The surface that the nanobody covered was mostly helical, with small and nonpolar side chains set among lysines, an arginine and polar groups, and a short stretch of loop alongside. It belonged to a helix-hairpin-helix domain-containing protein from Actinomycetota.

Target sequence: MKKPKKSNQDLDISQAELDRYESLDREWREYGISAPARRALVDAKLYKVSDLRKISQSDLEDLHGMGKSAVARLKVLMNAKKIKFLP

Starting nanobody sequence: QVQLVESGGGLVQAGGSLRLSCTASGRTSSILLMAWFRQAPGKEREFLATVDWDSGSTYYMDSVKGRFTISRDKGKNTVYLQMDSLKPEDTAVYYCTAALDSYPDVSYWGQGTQVTVSS

Structure prediction before any mutation:
Amino acid sequence: MKKPKKSNQDLDISQAELDRYESLDREWREYGISAPARRALVDAKLYKVSDLRKISQSDLEDLHGMGKSAVARLKVLMNAKKIKFLP
Amino acid sequence: QVQLVESGGGLVQAGGSLRLSCTASGRTSSILLMAWFRQAPGKEREFLATVDWDSGSTYYMDSVKGRFTISRDKGKNTVYLQMDSLKPEDTAVYYCTAALDSYPDVSYWGQGTQVTVSS
């Protein structure tokens, strides 16, 4: 159910749903990942850079809200931590 | 096949400034963004700042926001890091890296450039 009715331009995302994303996306927020991309990552159960080894690059790129800029930033972070996408 | 070469490091007194450069060569048309990291002895590499290659949009970690400025010159395939108000804790080897559009992604890190800030 939606409460409040309107929070951003994407949809009628409830405050409870926004609070849930905020409780799970802290690492992404620290790296400046955009809100749509953070929601995509959380919905895919990816909460930190090390979790990106659980998904292929093509599947990441196909997530709704995942733009090229967000993917590029994630790849830089993965590279620094020596994390690779699934084949 | 992108090669990255960092330069501009050196010894500077606290409060001083340095400007680092990183020049990319090879297949540079696939670059999506460039970024700066640093690594102090005994520490993990620390992400500092990034610039989107086409848009020029930047992002900075809080530790350097307001003191460091990342910029790029697409014509020279070069990213810069202007470092102002330097502190002894900024002493590190500074590295640049690039994210490419190609798959599989290959990470390129140069030898880095040493920055030493004396008190």

Residues are numbered sequentially along each chain, with no antibody numbering scheme. All structures and binding changes described here were predicted by computation, and none was observed in an experiment.

At the start, the binder's Leu32 and Leu33 in CDR1 met target Ala72, while framework residues Phe37 and Phe47 covered target Val76, Leu77 and Ala80. CDR2 reached target Arg73 and the stretch from Glu30 to Gly32, and CDR3 ran past target Lys68, Lys75 and Asn79. Every mutation was made in the binder, and each mutant was compared with its parent sequence, the best design up to that point.

The first mutant had leucine in place of Val106, a CDR3 residue with no steady hold on the target. The predicted verdict was a gain, and it became the parent sequence. Leu106 made no lasting contact either, but the binder's Thr97 now rested on target Val76, so the effect was probably indirect.

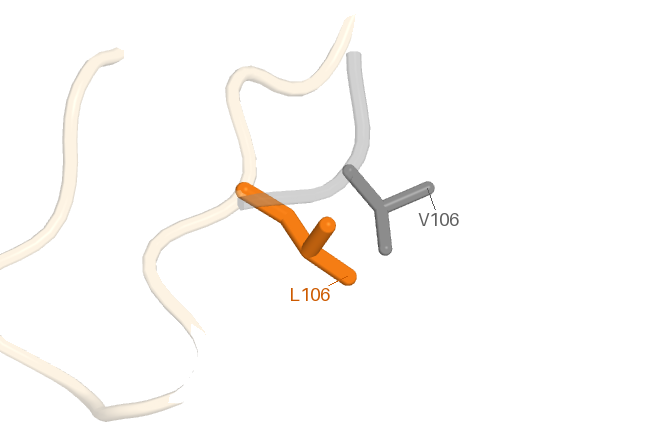
Leucine in place of Val106, with the old side chain gray and the new one orange; target residues, blue in these close-ups, are too distant to appear here. Dashes in these pictures mark polar contacts in a single prediction; a bond that most other predictions lack is treated as absent in the text.

Alanine was put in place of Leu33, which lay against target Ala72 and Arg73. This mutant was predicted to associate more readily than its parent and was carried forward. Ala33 only grazed target Ala72 and Val76, but the binder's Ala35 reached Val76, and its Tyr59 and Thr97 gained hydrogen bonds to the target's Gly32 backbone and Asn79. The smaller side chain may have let these neighbors settle, although other contacts were lost, including a salt bridge from binder Asp101 to target Lys68.

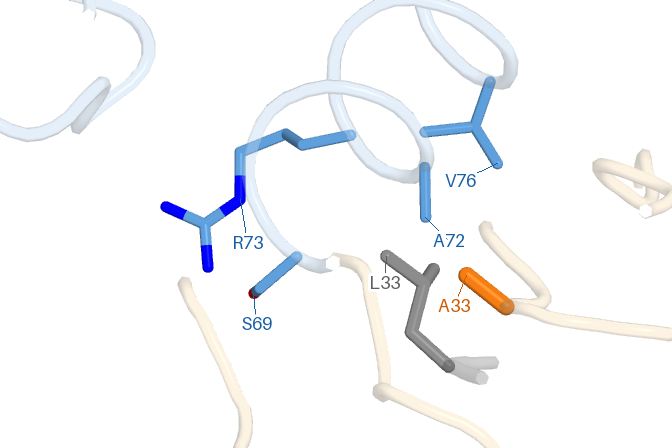
Alanine in place of Leu33, with target Ser69, Ala72, Arg73 and Val76.

One mutant combined serine in place of Leu32, alanine in place of Ser102 and glycine in place of Asp105. The old residues had, respectively, touched target Ala72, made a backbone hydrogen bond to Gln57 and formed a salt bridge with Lys75. The mutant was expected to bind far less avidly. Ser32 scarcely reached Ala72, Ala102 lost contact, and the Gly105 backbone bonded to Gln57. Reduced packing and the missing charge pair could both have contributed.

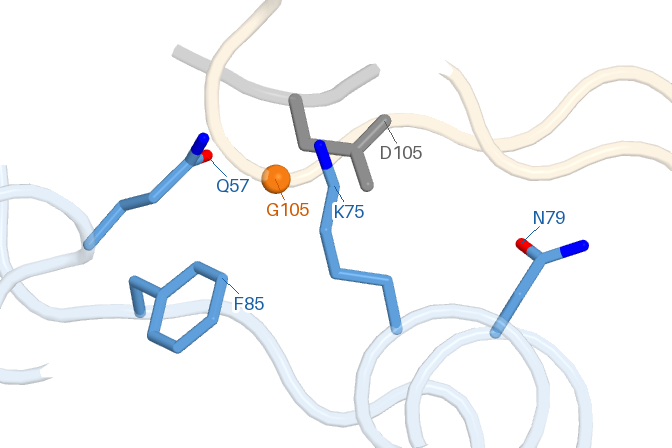
Glycine in place of Asp105, with target Gln57, Lys75 and Asn79.

Phenylalanine in place of Leu32 was joined by asparagine in place of Tyr103 and lysine in place of Ser107. Leu32 had met target Ala72, Tyr103 had leaned on Gln57, and Ser107 had hydrogen-bonded to Asn79. The predicted outcome was a large loss. No reliable pose emerged, so contacts offered no explanation.

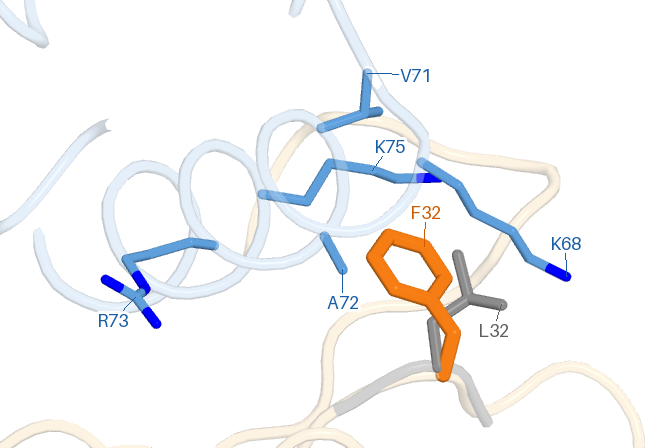
Phenylalanine in place of Leu32, laid onto the parent's pose near target Lys68, Ala72 and Lys75.

Isoleucine was tried in place of Ala33, which lightly brushed target Ala72 and Val76. The modelled complex was much less tight. Ile33 packed against both residues and Arg73, but the contacts that binder Ala35, Tyr59 and Thr97 had gained with alanine disappeared. In this parent, added bulk apparently cost more nearby than it earned.

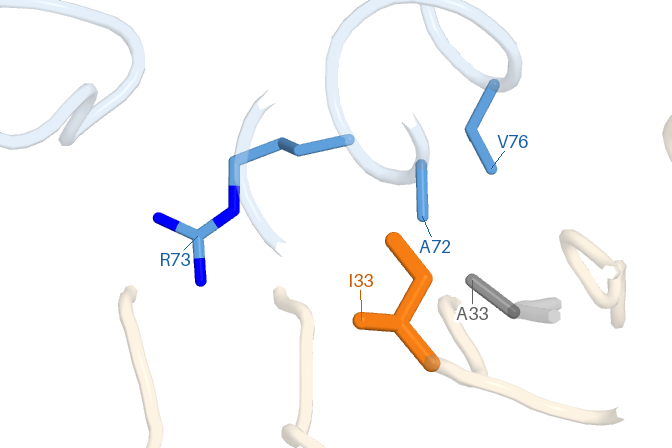
Isoleucine in place of Ala33, with target Ala72, Arg73 and Val76.

Another mutant had asparagine in place of both Leu32 and Tyr103, and lysine in place of Ser107, altering the contacts with target Ala72, Gln57 and Asn79. The computed verdict was a large loss. Both asparagines made only glancing contact and Lys107 had no steady partner, while binder Asp52 and Tyr59 lost hydrogen bonds. New contacts elsewhere, including the restored salt bridge to target Lys68, seemingly did not compensate.

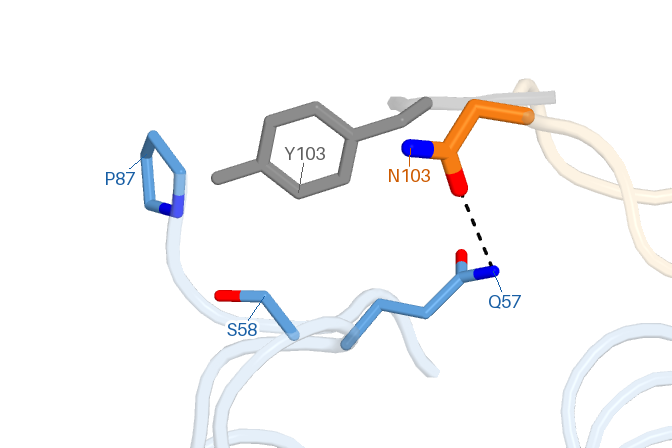
Asparagine in place of Tyr103, with target Gln57, Ser58 and Pro87.

Phenylalanine in place of Leu32, beside target Ala72, was next combined with tyrosine in place of Thr50 and serine in place of Tyr59. In CDR2, Thr50 had rested on target Arg73, while Tyr59 had bonded to the Glu30 and Gly32 backbone and lain against Tyr31. Association was predicted to be far poorer. The mutant had no dependable pose, and no single mutation could be blamed.

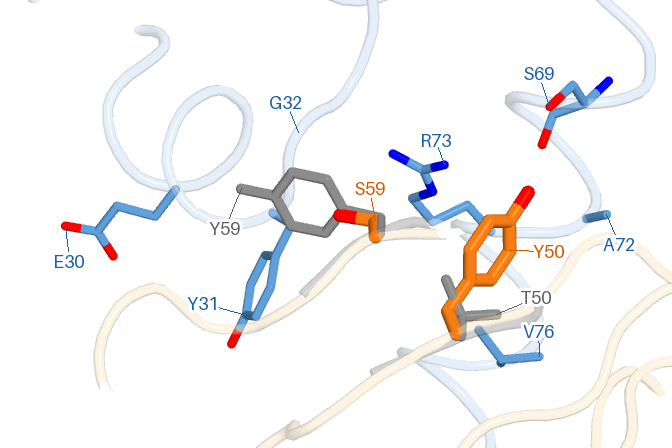
Serine in place of Tyr59 and tyrosine in place of Thr50, laid onto the parent's pose near target Glu30, Tyr31, Gly32 and Arg73.

Phenylalanine in place of Leu32 was also tested alone, changing the side chain that met target Ala72. This mutant was expected to bind much less avidly. It too lacked a credible pose, so the mutation could have sufficed to upset both earlier mutants that carried it. A rigid ring may have fitted poorly against the helix.

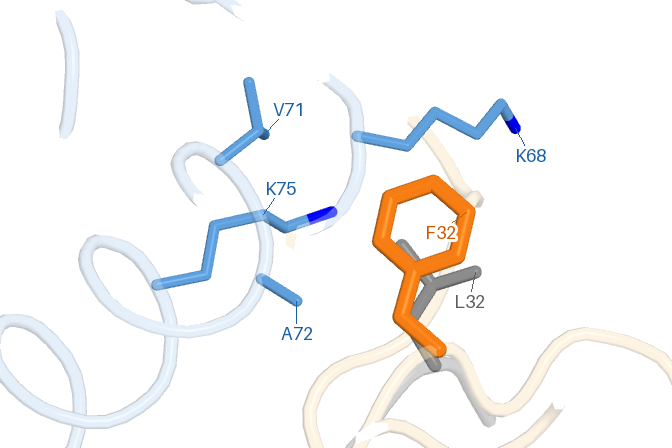
Phenylalanine in place of Leu32, with target Lys68, Val71, Ala72 and Lys75.

Aspartate was put in place of Thr97, a CDR3 residue that touched target Val76 and hydrogen-bonded to Asn79. Predicted engagement fell sharply. No pose could be assigned with confidence, but burying a carboxylate against nonpolar valine would plausibly have been costly.

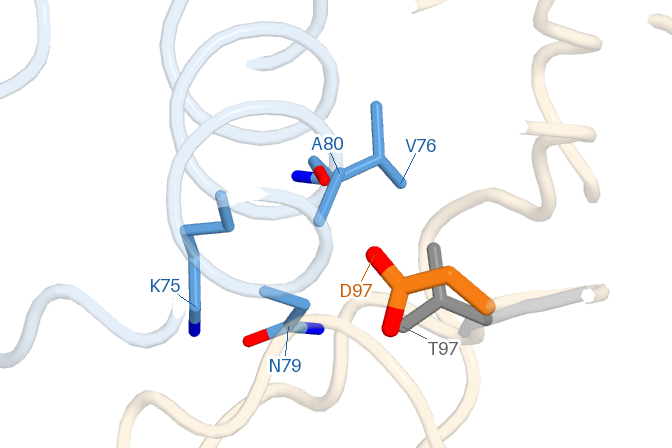
Aspartate in place of Thr97, laid onto the parent's pose near target Val76, Asn79 and Ala80.

Histidine in place of Leu32 again altered the contact with target Ala72. The complex was computed to be far weaker. Its pose was uncertain, as with phenylalanine, which strengthened the suspicion that rings did not suit this position.

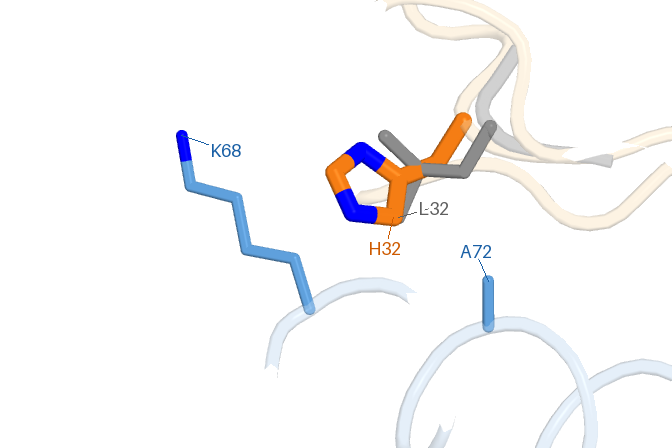
Histidine in place of Leu32, with target Lys68 and Ala72.

Isoleucine in place of Ala33 returned, now with tyrosine in place of Asp105 and proline in place of Ser107. The old residues had grazed target Ala72 and Val76, paired with Lys75 and bonded to Asn79, respectively. The predicted verdict was a gain, and this mutant became the parent sequence. The pose shifted: Ile33 lay on Ala72 and Arg73, the Tyr105 backbone bonded to Lys75, and Pro107 packed against Lys75, Val76 and Asn79. Since isoleucine alone had done badly, the CDR3 mutations probably changed its setting, perhaps through proline's compact nonpolar ring.

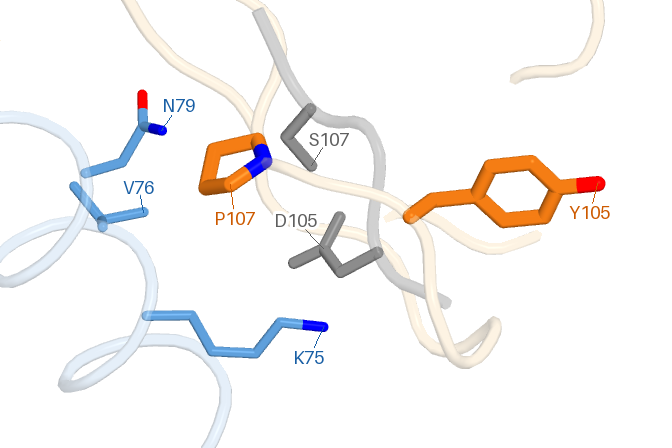
Tyrosine in place of Asp105 and proline in place of Ser107, with the old binder laid onto the new pose near target Lys75, Val76 and Asn79.

The next mutant carried glutamine in place of Ile33, arginine in place of Tyr59 and proline in place of Leu100. Ile33 had touched target Ala72 and Arg73, Tyr59 had spanned Glu30 to Gly32, and Leu100 had no regular partner. It was predicted to associate far less readily. Gln33 hydrogen-bonded to Arg73 and binder Asp52 formed a salt bridge with it, but Arg59 retained only the Gly32 contact, and binder Met61 left target Tyr31. The new polar pairs may have been poor recompense for the lost packing.

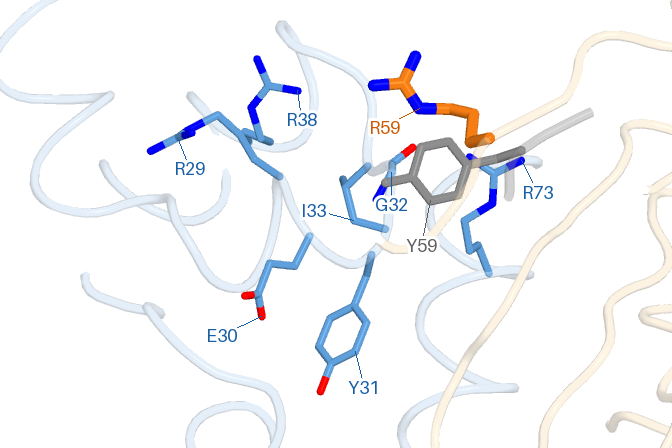
Arginine in place of Tyr59, with target Glu30, Tyr31, Gly32 and Arg73.

Tryptophan in place of Ser102 came with glutamate in place of Tyr105 and tyrosine in place of Pro107. Ser102 had no steady contact, Tyr105 had bonded to target Lys75, and Pro107 had covered Lys75, Val76 and Asn79. Much weaker binding was expected. Without a trustworthy pose, crowding by the two large rings remained only a conjecture.

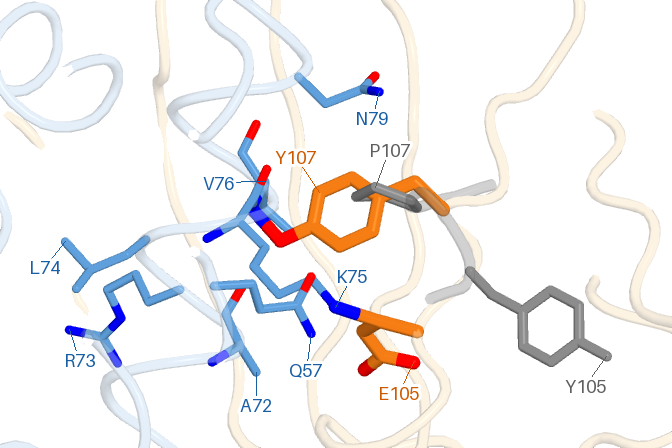
Tyrosine in place of Pro107 and glutamate in place of Tyr105, with target Lys75, Val76 and Asn79.

Histidine was tried in place of Tyr103, which by now only skimmed target Gln57. The predicted outcome was a loss, though a less severe one. His103 brushed target Gln57 and Lys75, contacts too faint to explain the result.

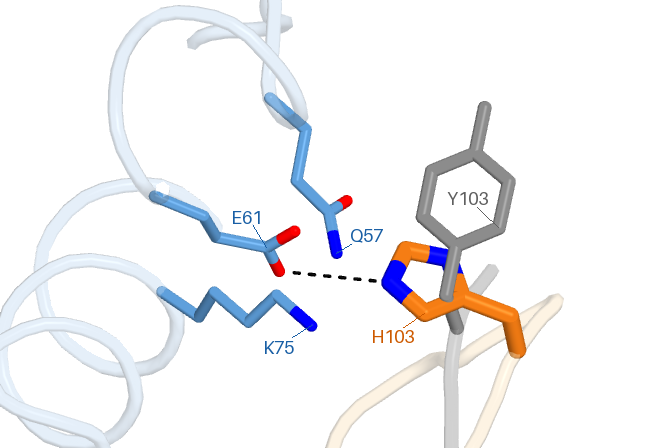
Histidine in place of Tyr103, with target Gln57, Glu61 and Lys75.

Arginine was put in place of Leu32, which in this parent touched target Lys68 and Ala72. The modelled complex was far less tight. Arg32 kept both contacts and added Ser69, but binder Asp101 lost a salt bridge with Lys68. The extra positive charge may have disturbed that pair.

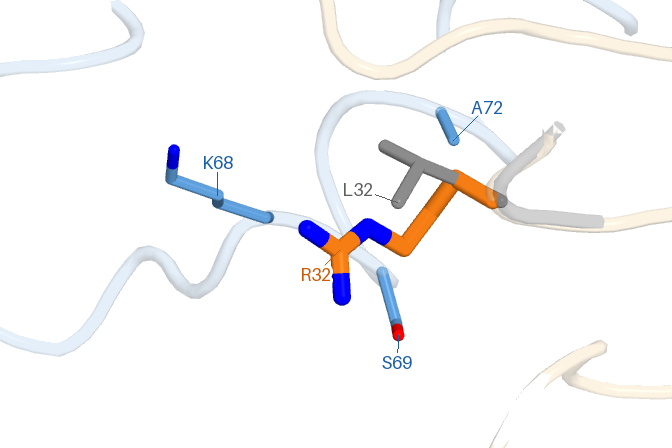
Arginine in place of Leu32, with target Lys68, Ser69 and Ala72.

Arginine in place of Leu32, beside target Lys68 and Ala72, was then combined with serine in place of Tyr103 and aspartate in place of Tyr105. Tyr103 had skimmed target Gln57, and the Tyr105 backbone had bonded to Lys75. The computed verdict was a gain, and the mutant was adopted as the parent sequence. Arg32 made the same contacts as it had alone, Asp105 kept the backbone bond, and the Ser103 backbone bonded to both Gln57 and Lys75. Serine may have let the loop approach more closely, and aspartate may have offset the added positive charge, but their effects were not separated.

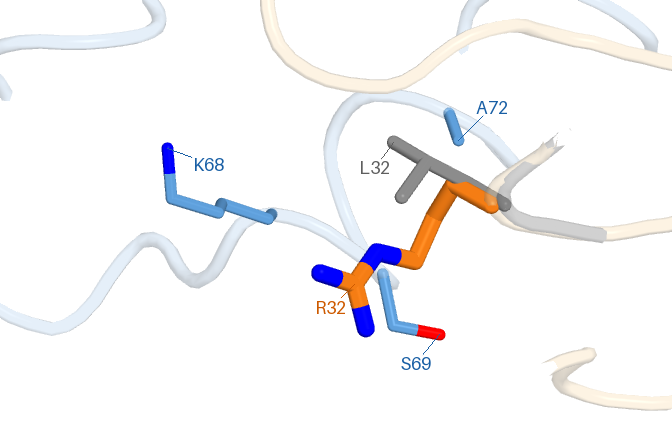
Arginine in place of Leu32 in the triple mutant, with target Lys68, Ser69 and Ala72.

Leucine in place of Ile33 was combined with arginine in place of Asp101 and asparagine in place of Ser103. Ile33 had covered target Ala72, Arg73 and Val76, Asp101 had touched Lys68, and Ser103 had bonded to Gln57 and Lys75. This mutant was predicted to associate far less readily. No convincing pose was found, though repulsion between Arg101 and target Lys68 was one possible cause.

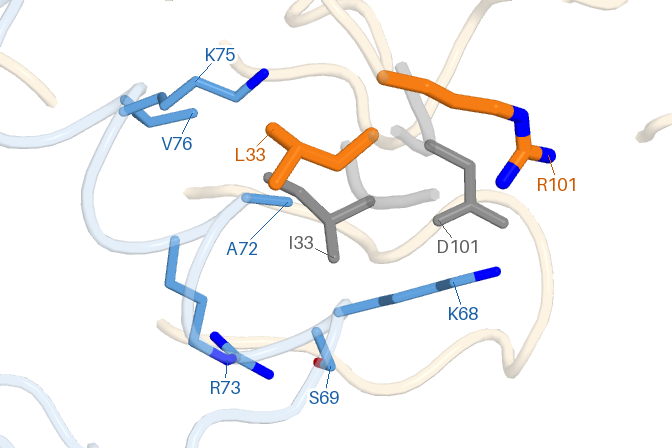
Leucine in place of Ile33 and arginine in place of Asp101, with target Lys68, Ala72, Arg73 and Val76.

The best design overall was therefore the mutant that brought together Arg32, Ser103 and Asp105. It differed from the start by Arg32, Ile33, Ser103, Leu106 and Pro107, and was predicted to bind far better, with a confidently modelled interface.

Final nanobody sequence: QVQLVESGGGLVQAGGSLRLSCTASGRTSSIRIMAWFRQAPGKEREFLATVDWDSGSTYYMDSVKGRFTISRDKGKNTVYLQMDSLKPEDTAVYYCTAALDSSPDLPYWGQGTQVTVSS

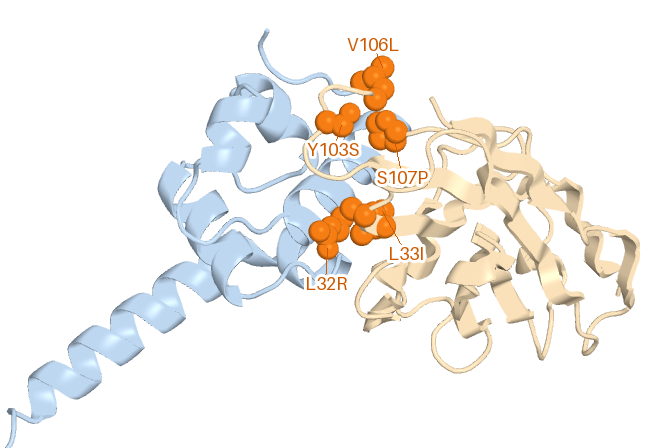
The whole final complex, with the target pale blue, the binder pale orange and the side chains that differ from the start as orange spheres.

The predictions favored a binder that covered the target helix from Lys68 to Ala80 with closely fitting, largely nonpolar groups: Ile33 and Ala99 on Ala72, and Phe37, Thr97 and Pro107 around Val76. The binder's Phe47, Tyr59 and Met61 held the region around target Tyr31, with Tyr59 also bonding to the Glu30 backbone. The favored CDR3 had leucine at 106, serine at 103 and aspartate at 101 and 105, and it held target Gln57 and Lys75 through backbone hydrogen bonds.

The predictions disfavored rings at binder position 32, a negative charge at 97 and histidine at 103. Mutants that replaced Tyr59 or Pro107, or brought positive charge to 101 or 107, also fared badly, though always with other mutations present. Arg32 and Ile33 were each unfavorable when introduced alone, and were favored only together with changes in CDR3.